# Mutating a minibinder against adenylate kinase

The target was adenylate kinase from Ignavibacteriota.

Target sequence: MRILIFGAPGVGKGTQAKIISGKINIPHISTGDMLRDAIQNKTEYGLKAKEFMDKGELVPDDIIGGIIKERLQYPDCKNGFILDGIPRTIKQAEMLEKIFNELKDGQLYLIKLEAREDIIVRRLSNRRLCSNCGTIVNLMDLGNADECPVCHAEKSLTKRKDDDEDVIINRLKVYHKSTEQVFSFYKDKARIILINGTDKIENVTMNILNALGKKD

Starting binder sequence: MSASEEAIKRFREELEDIVETIFEGYAGDEELYERGIERLARLMIRLGVSPEKAKADIENAELMSDDYAERYMLLLEKFEEVVKAYEALQ

Backbone model:
Amino acid sequence: MRILIFGAPGVGKGTQAKIISGKINIPHISTGDMLRDAIQNKTEYGLKAKEFMDKGELVPDDIIGGIIKERLQYPDCKNGFILDGIPRTIKQAEMLEKIFNELKDGQLYLIKLEAREDIIVRRLSNRRLCSNCGTIVNLMDLGNADECPVCHAEKSLTKRKDDDEDVIINRLKVYHKSTEQVFSFYKDKARIILINGTDKIENVTMNILNALGKKD
Amino acid sequence: MSASEEAIKRFREELEDIVETIFEGYAGDEELYERGIERLARLMIRLGVSPEKAKADIENAELMSDDYAERYMLLLEKFEEVVKAYEALQ
């Protein structure tokens, strides 16, 4: 079972990918971690990628593709995998299609977690981080309190720059612009599954599993 | 480590903060955006990193980014502005 998972910033994509990975026993594979691991573990393709990066040269597609193809052939991918964070461009989609054709695996699924932008903006703009203990809270749950609900430090609840409304809107614009062509590429190459990402975590998981033909 | 490889390493170390500045400025602070573009061009001049090598490093960083790739994607879309600033400062 081959899965590409997509979702705008703040929709809960990473949370759902981890939960689904555990429930259907297939690995959740972040593309960035896969590339970093190949370099850190000094695999043949990882060492070649490092040589290009150290020289300020673009890592060639055949080396990136070699790292991905090698990872997808590990024993833990026998029953499938969840790819997270790729593709983000048509070029990346074409590279993955070549790898998938070489692997000759079964159905490709594309899961898109959807949310209304006003809900995402409200979630992220009200998110705070306790500067004392690192707890993440949402002001909508706290009312007017200015102390951390876990460690009780006063005036500790800070807002990240990335959670300012204008920055959130820009992140959403970049995400949507970059993914529009990718979804068009897959319309006849994958089974596209649209999921309401704003429901309760358990319900989102259940809807994904039902759409994959898996019972919780 | 060669002098060229050391320059790329130093460029990479400073790149993320500049990219964040550019992204934040593009969201609603044109002056901050323009200073970020100029700051990147000046970094390239100071370290002797060509536009070709800077672009390649940014492209590699975009591919390795998981949750914050949109910062690098915007910069790549706007990279011609960086090149123009670099050439104007030469």
């Amino acid at each position: 079972m081959r899965i590409l998972i997509f979702g705008a910033p703040g929709v809960g994509k990473g949370t759902q990918a981890k939960i689904i990975s555990g429930k259907i026993n297939i690995p959740h594979i972040s593309t960035g971690d896969m590339l970093r691991d190949a370099i850190q573990n000094k695999t043949e393709y990882g060492l070649k990628a490092k040589e290009f990066m150290d020289k300020g040269e673009l890592v060639p597609d055949d080396i990136i593709g070699g790292i991905i193809k090698e990872r997808l052939q590990y024993p833990d991918c026998k029953n499938g995998f969840i790819l997270d964070g790729i593709p983000r461009t048509i070029k990346q989609a074409e590279m993955l299609e070549k790898i998938f054709n070489e692997l000759k695996d079964g159905q490709l699924y594309l899961i898109k977690l959807e949310a209304r932008e006003d809900i995402i903006v409200r979630r992220l703009s009200n998110r705070r981080l306790c500067s004392n203990c690192g707890t993440i809270v949402n002001l909508m749950d706290l009312g007017n309190a200015d102390e951390c609900p876990v460690c009780h430090a006063e005036k500790s609840l800070t807002k990240r720059k990335d959670d300012d409304e204008d920055v959130i809107i820009n992140r959403l614009k970049v995400y949507h612009k970059s993914t529009e062509q990718v979804f068009s590429f897959y319309k006849d190459k994958a089974r596209i599954i649209l999921i309401n990402g704003t429901d309760k975590i358990e319900n989102v998981t259940m809807n994904i599993l039902n759409a994959l033909g898996k019972k919780d | 480590m060669s002098a060229s490889e050391e320059a790329i390493k130093r460029f990479r170390e400073e790149l993320e903060d500049i990219v964040e500045t550019i992204f934040e400025g593009y969201a609603g602070d044109e002056e901050l955006y323009e200073r970020g573009i100029e700051r990147l061009a000046r970094l390239m001049i100071r370290l002797g990193v060509s536009p070709e090598k800077a672009k390649a490093d940014i492209e590699n960083a975009e591919l390795m980014s998981d949750d914050y790739a949109e910062r690098y994607m915007l910069l790549l879309e706007k990279f011609e502005e960086v090149v123009k600033a670099y050439e104007a400062l030469q």

All structures and binding effects described here were computed rather than measured.

## Trial 1: Ala56Met/Asn60Asp

In the binder's third helix, Ala56 lay against target Glu57 and Leu58, while Asn60 touched Leu58 and hydrogen-bonded to the backbone of Glu57 and Val59. The pair was predicted to weaken binding severely, and no reliable pose emerged. Methionine may have crowded this target loop, and aspartate cannot donate hydrogen bonds as an amide does.

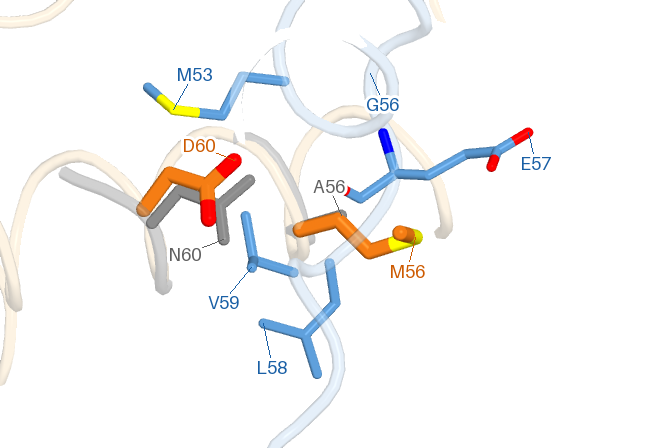
Ala56Met/Asn60Asp overlaid on the earlier pose near target Glu57, Leu58 and Val59, with old side chains gray, new ones orange and target residues blue. In every panel, a dashed line is a polar contact in that particular model; a bond that most other predictions lack is treated as absent in the text.

## Trial 2: Arg46Glu/Lys55Glu/Asp57Ser

Binder Arg46 and Lys55 had no lasting target contacts, and Asp57 only grazed target Met53. The mutations were predicted to be highly deleterious, leaving the binder's placement uncertain. The contacts do not explain this, though reversing two charges might have disturbed the binder's own helices.

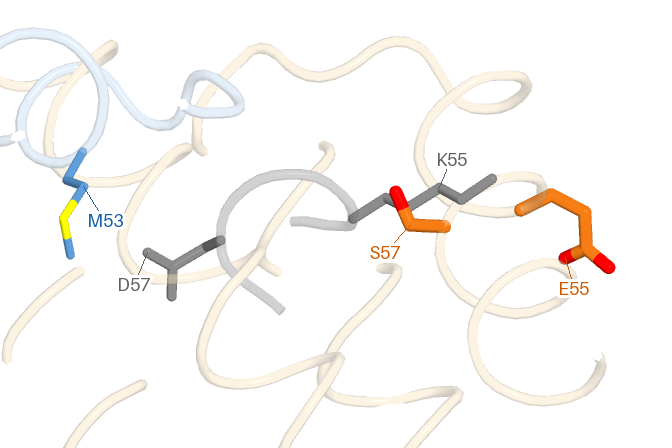
Lys55Glu and Asp57Ser overlaid on the earlier pose near target Met53.

## Trial 3: Ala69Gly/Glu70Gln/Arg71Leu

In the binder's fourth helix, Ala69 touched target Arg88, Glu70 formed a salt bridge with Arg171, and Arg71 formed one with Asp162. The modelled interaction became much weaker, without a dependable pose. Removing both charges while introducing helix-loosening glycine was plausibly too costly.

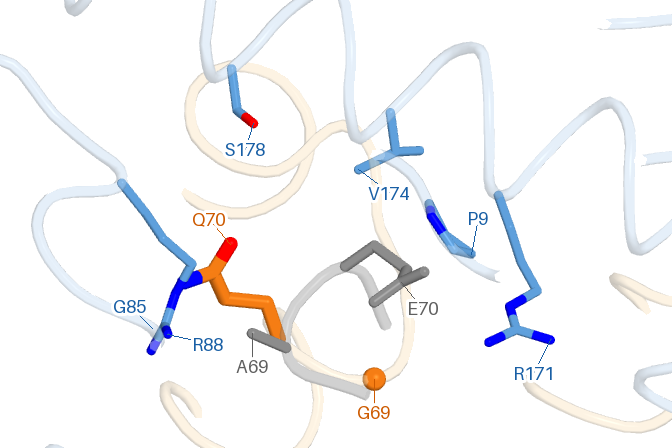
Ala69Gly and Glu70Gln overlaid on the earlier pose near target Arg88, Arg171 and Val174.

## Trial 4: Glu59Trp/Ala69Trp/Glu70Ala

Binder Glu59 rested on target Leu58, Ala69 on Arg88, and Glu70 on Arg171 and Val174. This variant was predicted to bind more tightly and became the working design. Trp59 covered target Leu58 and Thr89, Trp69 reached Pro9, Arg88 and Tyr175, and Ala70 merely brushed Arg171. The broad indole rings probably buried enough surface to outweigh the lost salt bridge.

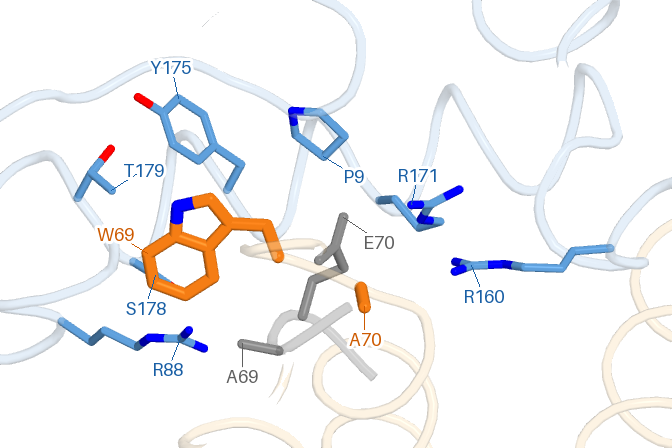
Ala69Trp and Glu70Ala among target Pro9, Arg88, Arg171 and Tyr175.

## Trial 5: Trp69Ala/Ala70Glu

These reversions replaced binder Trp69, which lay against target Pro9, Arg88 and Tyr175, and Ala70, which scarcely met Arg171. They were predicted to destabilize the complex and were dropped. Glu70 regained its salt bridge to target Arg171, but Ala69 reached only Arg88. Apparently the ion pair could not compensate for losing the ring.

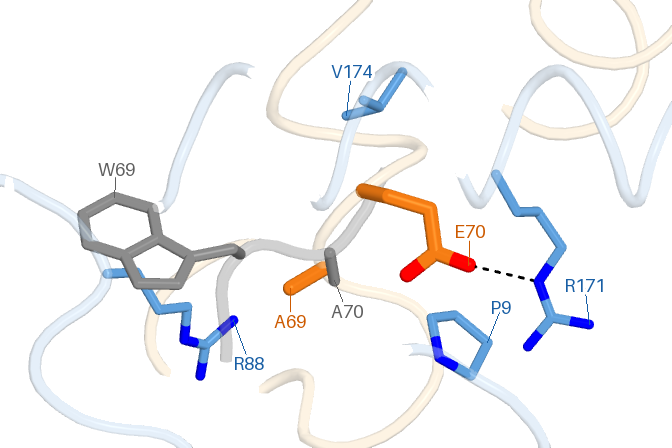
Trp69Ala/Ala70Glu near target Pro9, Arg88 and Arg171, with the old binder overlaid on the new pose.

## Trial 6: Glu20Asp/Asn60Leu

Glu20, in the binder's first helix, hydrogen-bonded to the backbone of target Lys161, while Asn60 bonded to that of Glu57 and Val59. Predicted binding fell sharply, and no credible pose remained. Leucine's inability to form side-chain hydrogen bonds is one likely cause, although the shorter acid may have contributed.

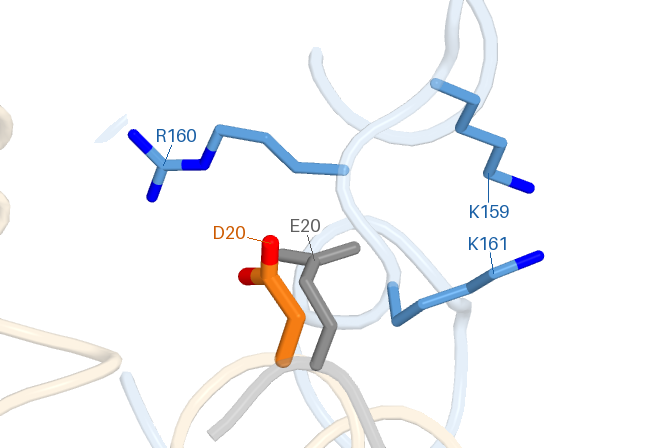
Glu20Asp overlaid on the earlier pose beside target Lys159, Arg160 and Lys161.

## Trial 7: Tyr26Asn/Met64Asn/Arg71His

Binder Tyr26 contacted target Val167 and Asn170, Met64 nestled among Leu35, Arg36 and Met53, and Arg71 paired with Asp162. The set was predicted to destabilize the complex greatly and gave no trustworthy pose. Short, polar asparagine seems poorly suited to Met64's largely greasy niche, but the other mutations could also be responsible.

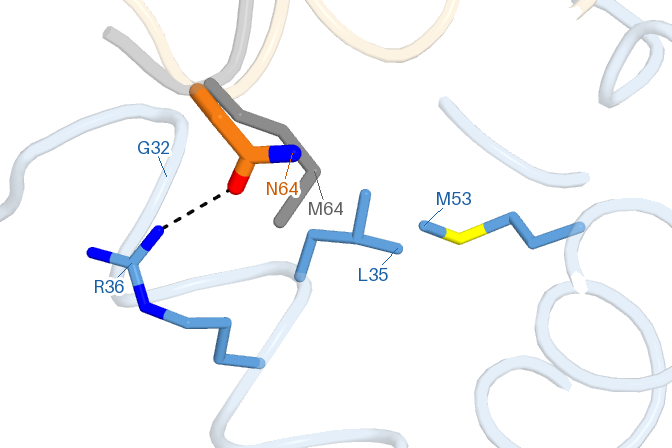
Met64Asn near target Leu35, Arg36 and Met53.

## Trial 8: Glu24Asp/Met64Ala/Glu77Arg

Binder Glu24 leaned on target Lys161, Met64 occupied the niche beside Leu35 and Met53, and Glu77 paired with Lys177. The variant was predicted to bind far more weakly, with its position unresolved. Alanine would leave that niche underfilled, and Arg77 would face another positive charge.

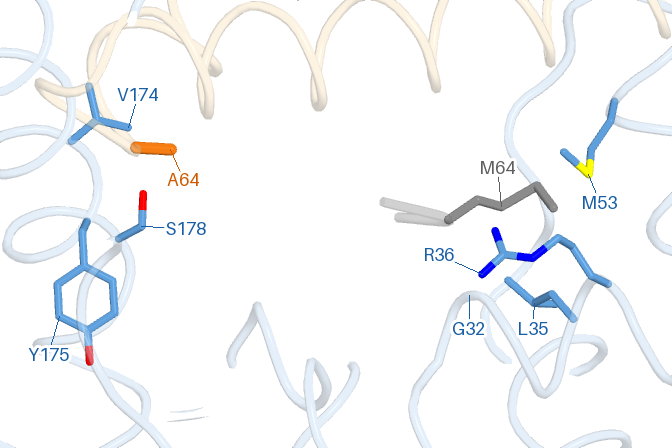
Met64Ala overlaid on the earlier pose near target Leu35, Arg36 and Met53.

## Trial 9: Ser4Gly/Glu20Asp/Asp67Ser

Binder Ser4 and Asp67 only skimmed target Asp54 and Arg127, respectively, while Glu20 held the Lys161 backbone. The modelled interaction weakened greatly. Gly4 and Ser67 made no persistent contacts, and Asp20 formed a salt bridge with target Lys161 instead of the backbone bond. Binder Phe23 shifted from target Lys161 and Asp162 toward Asn170 and Arg171. These modest rearrangements do not readily explain so large a loss.

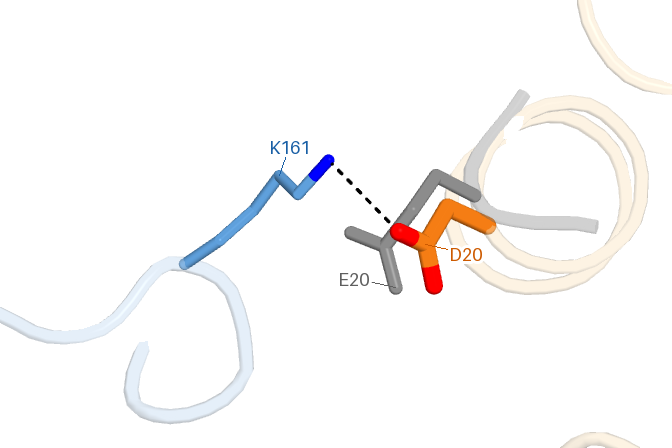
Glu20Asp beside target Lys161, with the old binder overlaid on the new pose.

## Trial 10: Glu24Ile/Ala70Glu

Binder Glu24 touched target Lys161, and Ala70 made only glancing contact with Arg171. The pair was predicted to be beneficial and gave the new working design, with both tryptophans retained. Ile24 packed against target Lys161 and Val167, while Glu70 restored the Arg171 salt bridge and lay along Val174 and Tyr175. Binder Glu20 lost its hold on Lys161.

Added nonpolar contact and the recovered ion pair may both have helped. Since Ala70Glu also appeared in trial 5, the predicted loss there more likely came from removing Trp69.

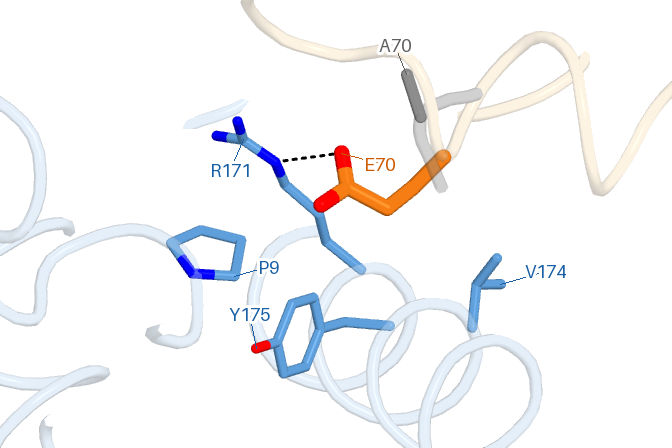
Ala70Glu near target Arg171, Val174 and Tyr175, with the old binder overlaid on the new pose.

## Trial 11: Tyr68Asp/Glu70Gly

Tyr68, in the binder loop before the fourth helix, hydrogen-bonded to target Arg127 and touched Arg171, the partner of Glu70. These mutations were predicted to weaken binding drastically. Asp68 met target Pro9 and paired with Lys13 but approached the like-charged Asp84, while Gly70 hardly reached Val174. Alanine had been accommodated at position 70, so repulsion or glycine's flexibility may have mattered beyond the missing salt bridge.

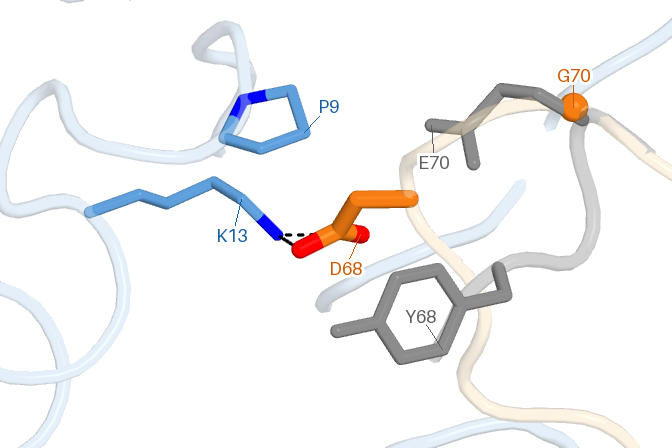
Tyr68Asp/Glu70Gly with target Pro9 and Lys13, the old binder overlaid on the new pose.

## Trial 12: Glu20Asp/Ile24Leu/Glu77Asp

Binder Glu20 sat near target Asp162, Ile24 contacted Lys161 and Val167, and Glu77 paired with Lys177. Although chemically conservative, the set was predicted to be strongly deleterious. Asp20 and Asp77 formed salt bridges with target Lys161 and Lys177, but Leu24 only grazed Val167. Binder Tyr68 and Arg71 also lost their bonds to target Arg127 and Asp162, suggesting that small shape changes unsettled a wider area.

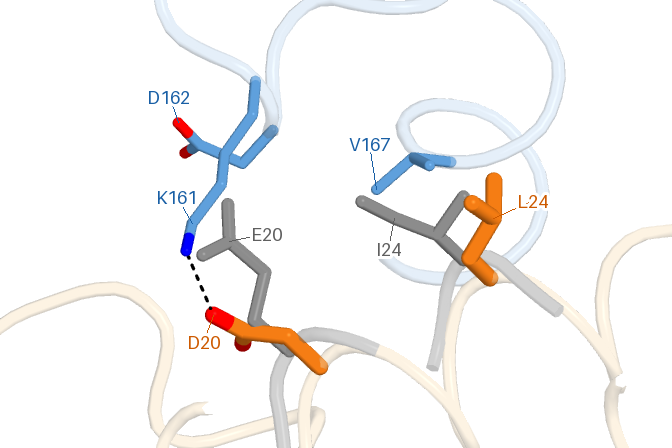
Glu20Asp and Ile24Leu near target Lys161, Asp162 and Val167.

## Trial 13: Phe23Ser/Trp59Glu/Trp69Asp

Binder Phe23 covered target Val167, Asn170 and Arg171, Trp59 lay on Leu58, and Trp69 touched Arg88, Tyr175 and Ser178. The variant was predicted to bind much more weakly, in a different pose. Ser23 hydrogen-bonded to target Asp162 and Arg171, Glu59 bonded to the Gly56 backbone near the like-charged Asp54, and Asp69 paired with Arg127 and Arg160. These polar contacts seemingly could not replace the aromatic packing.

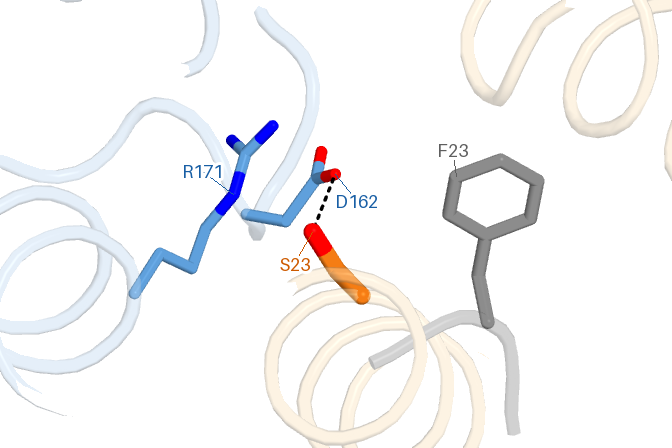
Phe23Ser near target Asp162 and Arg171, with the old binder overlaid on the new pose.

## Trial 14: Tyr68Asn/Glu77Trp

Binder Tyr68 contacted target Arg127 and Arg171, and Glu77 paired with Lys177. The mutations were predicted to be roughly neutral and were not carried forward. Asn68 had no stable target partner, while Trp77 lay across Val174 and Lys177. Either the old contacts mattered little or the new packing offset their loss.

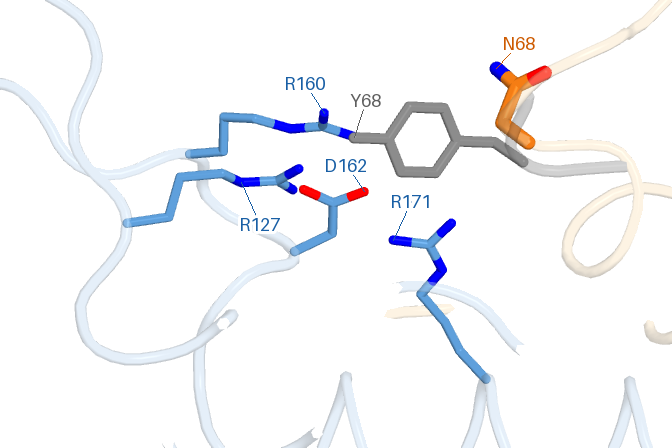
Tyr68Asn near target Arg127 and Arg171.

## Trial 15: Glu5Val/Glu62Phe/Asp66Ile

Binder Glu5 touched target Asp54, and Glu62 formed a salt bridge with Arg88. Asp66 hydrogen-bonded to target Ser30 and the Gly32 backbone and paired with Arg36. The modelled interaction became far weaker, with no convincing pose. Hydrophobic replacements probably left these polar target groups without partners.

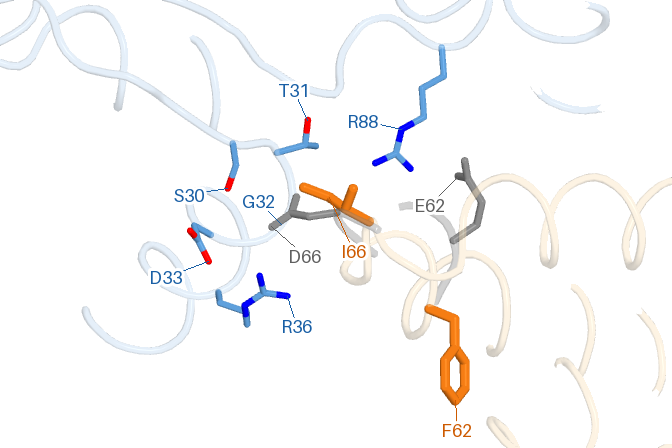
Glu62Phe and Asp66Ile overlaid on the earlier pose near target Ser30, Gly32, Arg36 and Arg88.

## Trial 16: Phe23Asp/Glu77Gln

Binder Phe23 rested on the target helix bearing Val167, Asn170 and Arg171, and Glu77 paired with Lys177. A large loss of binding was predicted, and the pose was indeterminate. Position 77 had already given up its charge in the neutral trial 14, making the replacement of phenylalanine by a small acid the likelier cause.

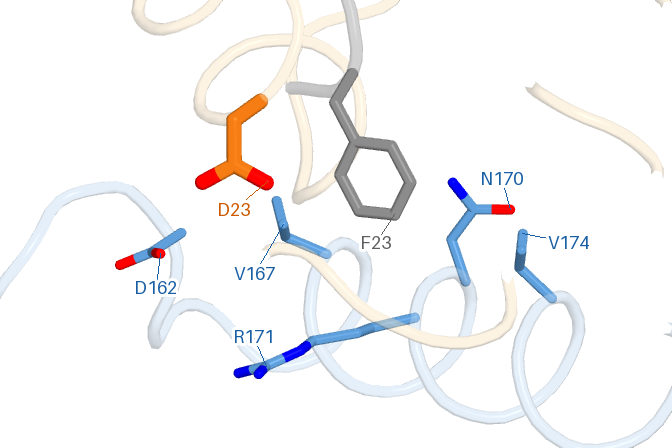
Phe23Asp overlaid on the earlier pose near target Val167, Asn170 and Arg171.

## Trial 17: Phe23Tyr/Asn60Tyr

Binder Phe23 packed against target Val167, Asn170 and Arg171, while Asn60 touched Met53 and bonded to the Glu57 and Val59 backbone. The pair was predicted to destabilize the complex severely, and no pose could be trusted. A bulky ring at position 60 probably could not reproduce the amide's bonds, though the added hydroxyl at 23 may also have interfered.

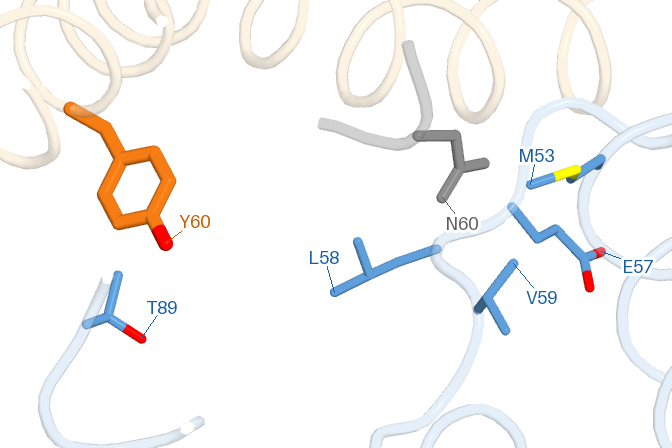
Asn60Tyr overlaid on the earlier pose near target Met53, Glu57 and Val59.

## Trial 18: Glu5Asp/Tyr26Asp/Glu62Ile

Binder Glu5 touched target Asp54, Tyr26 brushed Asn170, and Glu62 held Arg88 through a backbone hydrogen bond and a salt bridge. The set was predicted to weaken binding greatly. Asp5 still touched target Asp54, Asp26 hydrogen-bonded to Asn170, and Ile62 kept only the backbone bond to Arg88. The missing salt bridge is a plausible cause, as in trial 15, but was never tested alone.

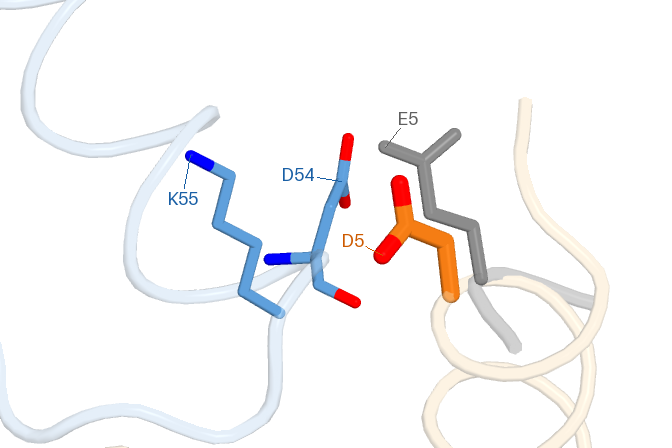
Glu5Asp beside target Asp54 and Lys55.

## The final design

The best design came from trial 10 and carried Glu24Ile/Glu59Trp/Ala69Trp, with Glu70 restored. It was predicted to bind far more tightly than the starting binder, through a confidently modelled interface.

Final binder sequence: MSASEEAIKRFREELEDIVETIFIGYAGDEELYERGIERLARLMIRLGVSPEKAKADIWNAELMSDDYWERYMLLLEKFEEVVKAYEALQ

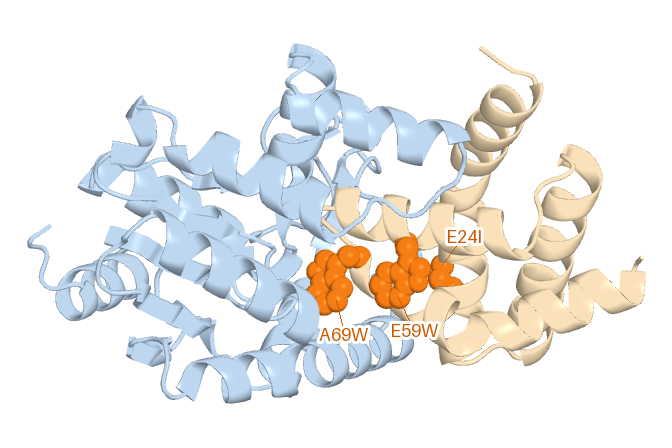
The final complex, with the target pale blue, the binder pale orange and side chains differing from the start as orange spheres.

## What this target wants from a binder

The predictions favored broad nonpolar contacts alongside precisely placed polar groups, although mutations always came in combination, so individual preferences remain inferences. Tryptophan at binder position 69, against target Arg88 and Tyr175, had the clearest support. The favored design also placed Trp59 on target Leu58, Phe23 and Ile24 around Val167, and Met64 beside Leu35 and Met53.

Among polar groups, the predictions favored a small amide at binder position 60 for the target's Glu57 and Val59 backbone. They also favored acids at 62, 66 and 70, facing target Arg88, Arg36 and Arg171, and arginine at 71, facing Asp162. Positions 68 and 77 appeared more negotiable.

The predictions argued against small or polar replacements at binder positions 23, 64 and 69, hydrophobic ones at 60, 62 and 66, and glycine at the start of the fourth helix. Every variant with aspartate at 20 also fared poorly, so even a conservative substitution could not be assumed harmless.